The target is a DUF3870 domain-containing protein from Bacillota, possibly a single domain of it: MIDNIADEIIVTGYAKLPSNITARKLYEVIAVALLVKTQTGEIIEADCTLSTNLAKKFTNDMLKGKCLSDIDDIEYTIDTAYFGSAKKAIKTAVQNCKKRFDSLMDDED

The starting binder is an antibody Fv, made of heavy and light variable domains: VH: QVQLVQSGAEVKKPGSSVKVSCKASGGTIKGYYISWVRQAPGQGLEYLGWIYASYNTQKYNEKFKGRVTITADKSTSTAYMELSSLRSEDTAVYYCARTVDSSDYSDDDSMYWGQGTMVTVSS VL: DVVMTQSPLSLPVTLGQPASISCRSSQSLLSSDGDNLLYWFQQRPGQSPRRLIYKGSNRDSGVPDRFSGSGSGTDFTLKISRVEAEDVGVYYCMQSIRMLGTFGQGTKLEIK

Structure prediction before any mutation:
């Protein structure tokens, strides 16, 4: 039942941050959710599990309008605009979003 | 083993268009980028653009924006590059290459070049 | 708009001697992952280009160990420890920080 994919879909990608919390074995999981046009891979909206509304808004502003096929441009944007400890995790989560989207598009053949 | 086979040499008049094909045999273009690069006689390499065949989306070098169109036919594993409004300085060998994003540039199998197509623009 | 500048553009070398080619980028090519998005290609006369070095310093499969890449950020070097006759050709560096590559002008290596 993959033949009838909606025109826009949500894909999610997850990434772990190493945590040095010695009292518990915990690590922070960062999730990125992308609303993506199925025809083009264009990101219509992005959200993430960062703790502040500013970081969530900024993540959306960074990614909105970008295309998953131009993934290295997305990574460059994150590299040059986001200077927080979650930088690598956001990049990995977006890469995982692309992998999931690619898998769905391959099934349409 | 993947092989990229390009269409044959072309002689064109100024103002016309040329369309070069690049067929991947022994492999697929899905999940890969087909990049187009040209080389004028005695000159260096110049990137034209790419297509990501899985989504049928392109990115072009701004120098050629409006004159270059890159397309793909997944059913035949063939990419095409069309250059319009030809000028004498467009005389070059045009190469296609199957490439990947930066995370995969470590794999020899991810980068195959076509044999090149000579396009000569003369009156 | 990343500009790649190679030097020298012409490099006559005696067989068996070392050769060194410099490549400079107008912007840093170092990603947050520690990878330099810089690549070296060889084009022998009459042939398609061939990748020699990926991500600044990694040799492709089948590339002789006399070829080495070094550098980081904006300044990169391709070295050939002992030039052989088969090394004749043009060498290009390329950046790929935004997937639309930019080549240097090329360095023509010749045997004197």

Binder residues carry the prefix H: for the heavy chain or L: for the light chain, and target residues have no prefix. Numbering runs sequentially along each chain, without an antibody scheme. Every structure and binding outcome here is computed rather than measured.

The site is largely helical and rich in charged residues. The heavy chain meets the loop bearing Ser69 and Asp70, along with the helical stretch from Lys98 to Met105. The light chain faces Asp72, Asp73, Tyr76, Asp79 and Lys91. Each mutant is made from the running best and compared with it, beginning with the starting design.

## L:Met99 to Gly

L:Met99, in CDR-L3, rests against Asp72. Does the mutant with Gly here outperform the running best in predicted binding?

Result: Yes, it is predicted to outperform, and it becomes the running best. L:Gly99 only grazes Asp70 and Asp72, while L:Ser32 gains a backbone hydrogen bond to Asp79. Removing a bulky, greasy side chain from beside acidic residues may let the light chain settle more comfortably.

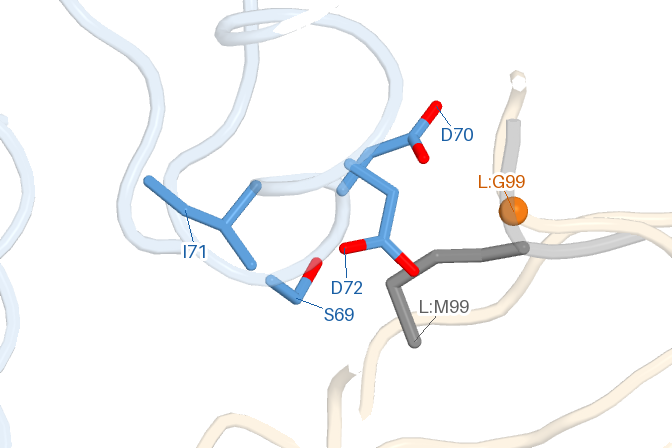
L:Met99 to Gly, with the old side chain in gray, the new residue in orange, and target residues Ser69, Asp70, Ile71 and Asp72 in blue. Dashes in these pictures mark polar contacts in a single prediction; the text follows the consensus of the predictions, so the two can differ.

## H:Tyr55 to Lys

H:Tyr55, in CDR-H2, nestles among Thr40, Gly41, Leu68, Ser69, Phe101, Asp102 and Met105, and hydrogen-bonds to Asp102. Is the Lys mutant expected to be a poorer binder than the running best?

Result: Yes, a far poorer one by prediction. It finds no reliable placement on the target, so its contacts are unknown. A thin, charged chain probably cannot fill the space that the aromatic ring occupies.

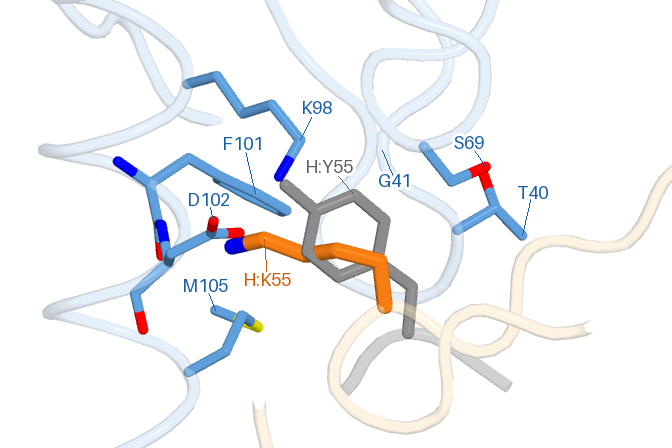
H:Tyr55 to Lys, overlaid on the earlier design's pose, with Thr40, Ser69, Phe101, Asp102 and Met105.

## L:Ile97 to Thr

L:Ile97, in CDR-L3, leans on Tyr76. Would you keep the Thr mutant or drop it?

Result: Drop it; predicted binding suffers. L:Thr97 makes only faint contact with Asp72 and Tyr76. The hydrogen bond from L:Gln27 to Tyr76 also goes, as does the packing of H:Lys30 against Asp109. The Tyr76 ring seems to prefer the larger, more hydrophobic neighbor.

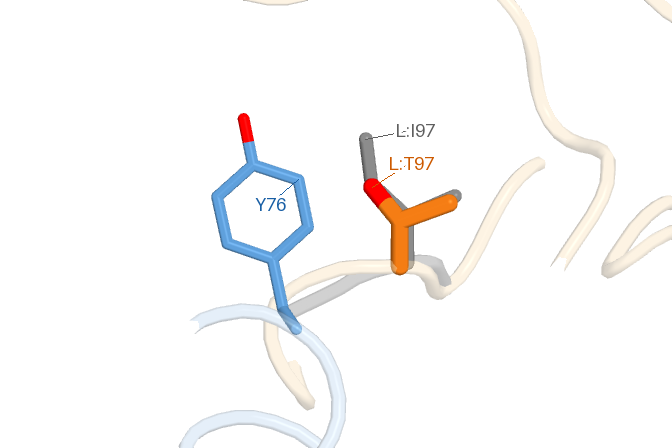
L:Ile97 to Thr, beside Tyr76.

## L:Arg98 to His

Next along CDR-L3, L:Arg98 forms a salt bridge with Asp73 and lies against Tyr76, though it is also near the positive Lys66. What does an edit to His do to predicted affinity?

Result: It reduces the computed affinity. L:His98 still meets Tyr76, but the salt bridge is gone. Histidine is shorter and mostly neutral, and relief from Lys66 apparently does not pay for losing Asp73.

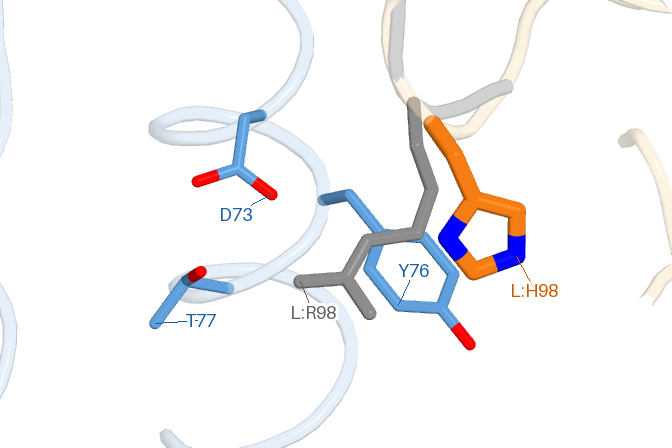
L:Arg98 to His, with Asp73, Tyr76 and Thr77.

## L:Ser31 to Tyr

L:Ser31, in CDR-L1, just brushes Asp79 and Lys91. Does the Tyr mutant outperform the running best in modelled binding?

Result: No, it is predicted to underperform. L:Tyr31 comes near Asp72, Tyr76, Asp79 and Lys91 without engaging them firmly. L:Gln27 loses its hydrogen bond to Tyr76, and H:Tyr55 loses contact with Met105. The added bulk may disturb the fit while offering little in return.

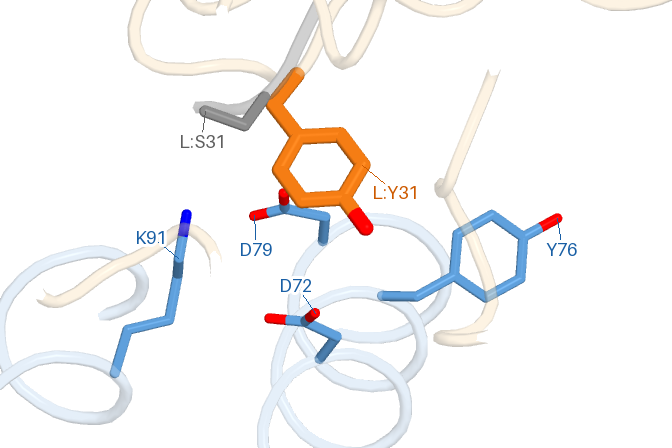
L:Ser31 to Tyr, with Asp72, Tyr76, Asp79 and Lys91.

## H:Gly31 to Arg

H:Gly31, in CDR-H1, has no consistent contact with the target. Is the Arg mutant predicted to be a poorer binder than the running best?

Result: No, it is a better binder by prediction, and the edit joins L:Gly99 in the running best. H:Arg31 lies against Asp102 and Asp106 and forms a salt bridge with Asp106. A long, positive side chain plausibly suits this acidic patch, which glycine cannot reach.

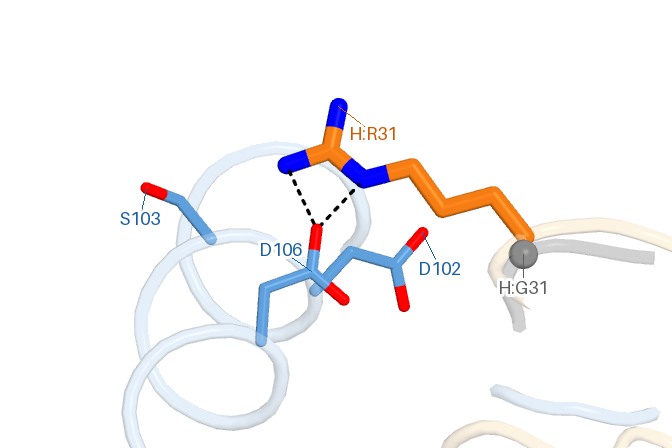
H:Gly31 to Arg, with Asp102, Ser103 and Asp106.

## H:Tyr52 to Trp

H:Tyr52, in CDR-H2, sits against Ser69, Lys98 and Asp102, with hydrogen bonds to Lys98 and Asp102. Would you keep or drop a mutant with Trp here?

Result: Drop it; modelled binding suffers badly. H:Trp52 still touches Ser69 and Asp102, but the hydrogen bonds and the Lys98 contact disappear. H:Tyr55 also stops packing against Asp102, and H:Ser102 loses its backbone hydrogen bond to Asp72. An aromatic ring alone seems insufficient, and tyrosine's size and hydroxyl probably both matter.

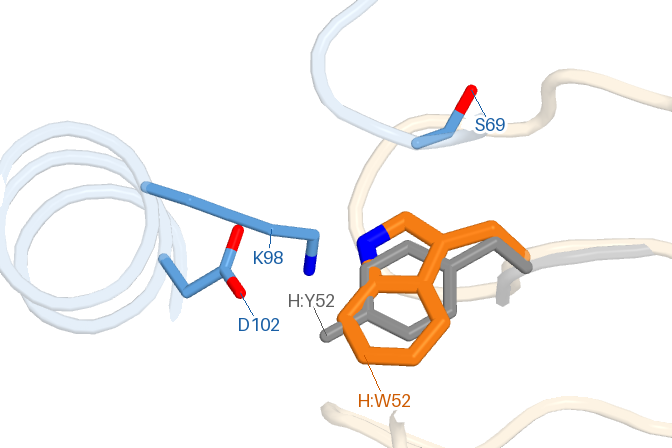
H:Tyr52 to Trp, with Ser69, Lys98 and Asp102.

## H:Trp50 to Asn

H:Trp50, in CDR-H2, covers Ser69 and Asp70. What does an edit to Asn do to expected affinity?

Result: It sharply reduces predicted affinity, and no trustworthy bound arrangement emerges. A small, polar amide likely cannot replace the broad surface that tryptophan offers this target loop.

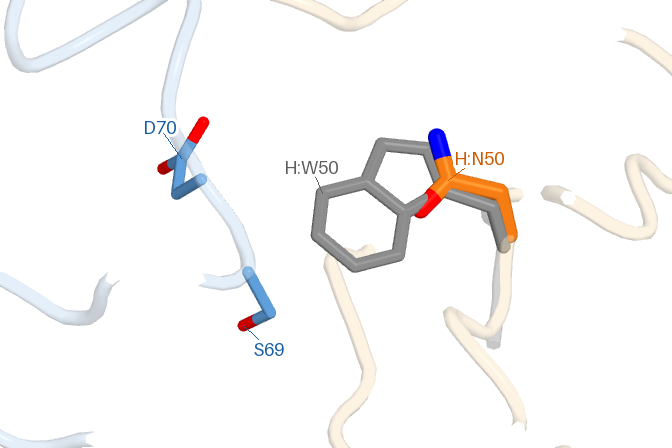
H:Trp50 to Asn, beside Ser69 and Asp70.

## H:Tyr33 to Phe

H:Tyr33, in CDR-H1, presses against Ser69 and hydrogen-bonds to its backbone. Is the Phe mutant predicted to outperform the running best?

Result: No, its computed binding falls far short, and its position on the target is uncertain. Phenylalanine lacks only the hydroxyl, which suggests that the bond to the Ser69 backbone is an important anchor.

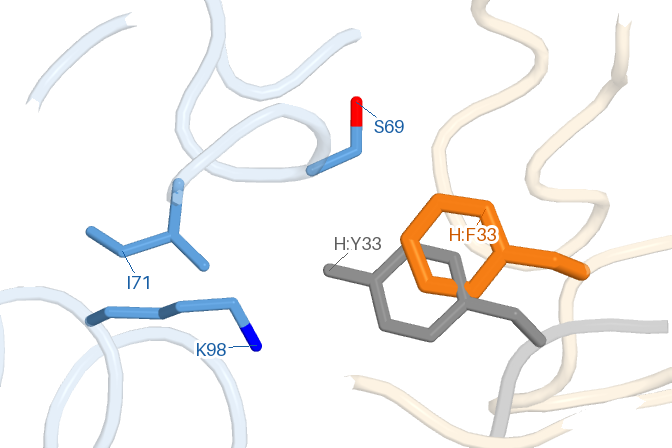
H:Tyr33 to Phe, with Ser69, Ile71 and Lys98.

## L:Asp33 to Gly

L:Asp33, in CDR-L1, makes a salt bridge with Lys91. Should we expect the Gly mutant to be a poorer binder than the running best?

Result: Yes, it is modelled as a much poorer binder. L:Gly33 scarcely reaches Lys88 and Lys91, and H:Ser102 loses its backbone hydrogen bond to Asp72. The missing charge pair is the likeliest cause, although glycine may also loosen the loop.

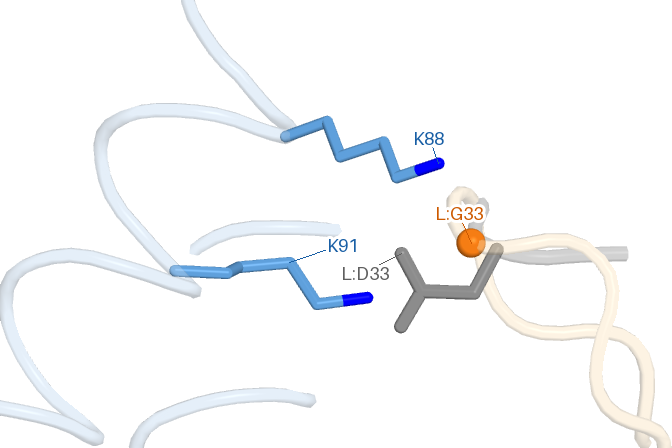
L:Asp33 to Gly, with Lys88 and Lys91.

## H:Thr57 to Glu

H:Thr57, in CDR-H2, tucks against Thr40 and Cys67 and hydrogen-bonds to Ser69. Would you keep the Glu mutant or drop it?

Result: Drop it; predicted binding suffers greatly. There is no dependable complex to inspect, but a longer, negative side chain may both crowd this spot and forfeit the bond to Ser69.

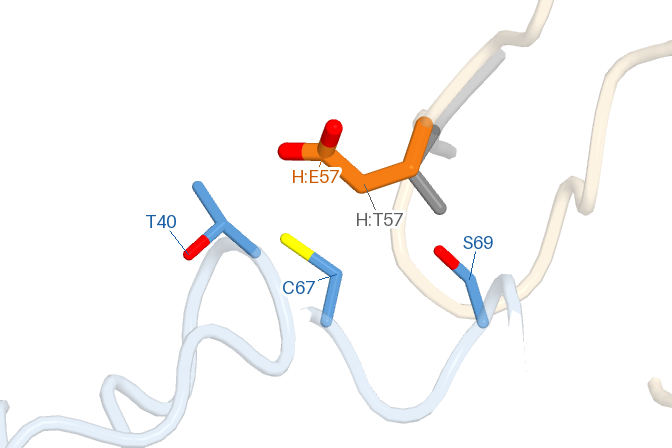
H:Thr57 to Glu, with Thr40, Cys67 and Ser69.

## H:Ser54 to Leu

H:Ser54, in CDR-H2, makes only glancing contact with Met105 and Asp106. What does an edit to Leu do to predicted affinity?

Result: It raises the computed affinity, and this mutant becomes the running best. H:Leu54 fits against Asp102, Met105 and Asp106, and H:Lys30 gains a salt bridge with Asp106. H:Tyr55 gives up its contact with Met105, but leucine's nonpolar surface probably serves that methionine well.

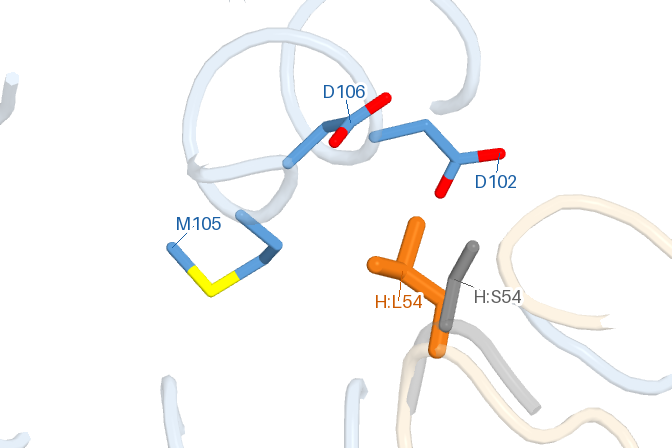
H:Ser54 to Leu, with Asp102, Met105 and Asp106.

## H:Arg31 to Tyr

Back in CDR-H1, H:Arg31 contacts Asp102 and pairs its charge with Asp106. Does the Tyr mutant outperform the running best in predicted binding?

Result: No, it is expected to underperform. H:Tyr31 touches Asp106 and hydrogen-bonds to it, but lacks the salt bridge and the Asp102 contact. Among other shifts, H:Asp101 loses a salt bridge with Lys98. A neutral hydrogen bond appears to be worth less here than a positive charge.

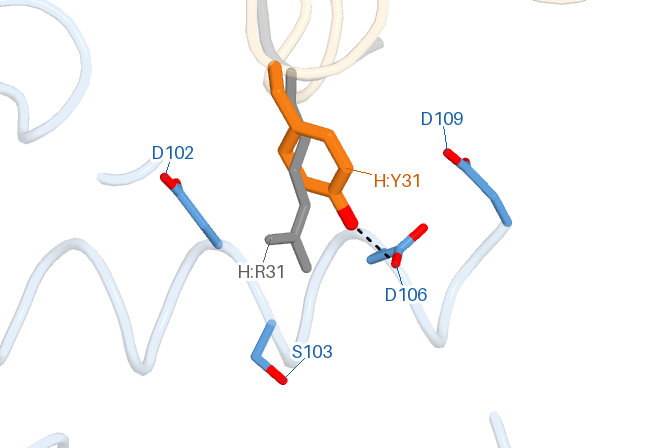
H:Arg31 to Tyr, with Asp102, Ser103, Asp106 and Asp109.

## H:Tyr52 to Glu

In CDR-H2, H:Tyr52 still lies against Ser69 and hydrogen-bonds to Lys98 and Asp102. Is the Glu mutant predicted to be a poorer binder than the running best?

Result: Yes, far poorer by prediction. H:Glu52 hydrogen-bonds to Ser69 and forms a salt bridge with Lys98, but puts negative charge beside Asp102. H:Leu54 also comes away from Asp102 and Asp106. Repulsion and the missing ring probably outweigh the new bonds. Like tryptophan, glutamate fails to bond to Lys98 and Asp102 together.

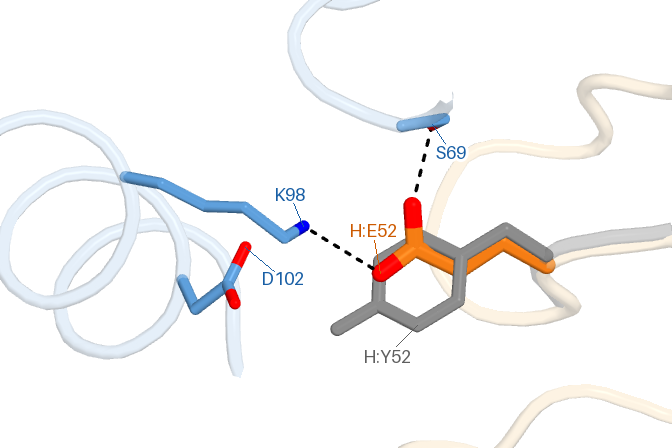
H:Tyr52 to Glu, with Ser69, Lys98 and Asp102.

## What does this target want?

The overall best design carries L:Met99 to Gly, H:Gly31 to Arg and H:Ser54 to Leu. Its predicted binding is far better than that of the start, and its interface is modelled with confidence.

Its sequence is: VH: QVQLVQSGAEVKKPGSSVKVSCKASGGTIKRYYISWVRQAPGQGLEYLGWIYALYNTQKYNEKFKGRVTITADKSTSTAYMELSSLRSEDTAVYYCARTVDSSDYSDDDSMYWGQGTMVTVSS VL: DVVMTQSPLSLPVTLGQPASISCRSSQSLLSSDGDNLLYWFQQRPGQSPRRLIYKGSNRDSGVPDRFSGSGSGTDFTLKISRVEAEDVGVYYCMQSIRGLGTFGQGTKLEIK

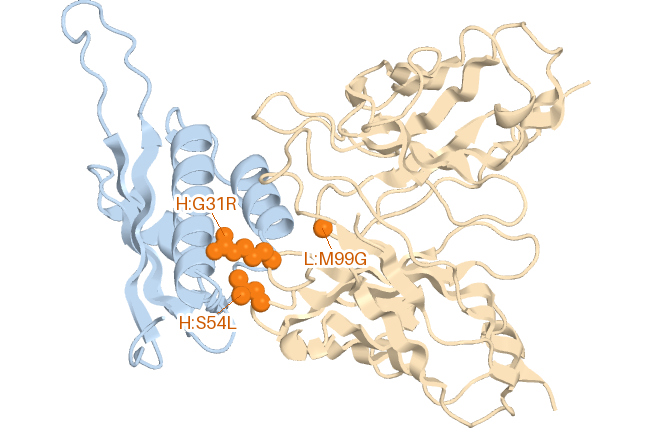
The whole final complex, with the target in pale blue, the binder in pale orange, and side chains that differ from the start as orange spheres.

The predictions favor a heavy-chain core around Ser69, Lys98 and Asp102. It needs tyrosines at H:33, H:52 and H:55 for packing and hydrogen bonds, a broad tryptophan at H:50, and a compact, hydroxyl-bearing threonine at H:57. Beside that core, they favor a positive arginine at H:31 for Asp106 and a hydrophobic leucine at H:54 for Met105.

On the light chain, they favor an acidic L:Asp33 facing Lys91, a basic L:Arg98 facing Asp73, and a hydrophobic L:Ile97 against Tyr76, with small residues at L:31 and L:99.

By these predictions, the things to avoid are breaking those salt bridges, adding bulk at L:31, and placing Glu at H:52 or H:57 or Lys at H:55. Even exchanging one aromatic residue for another at H:33 or H:52 carries a large predicted cost.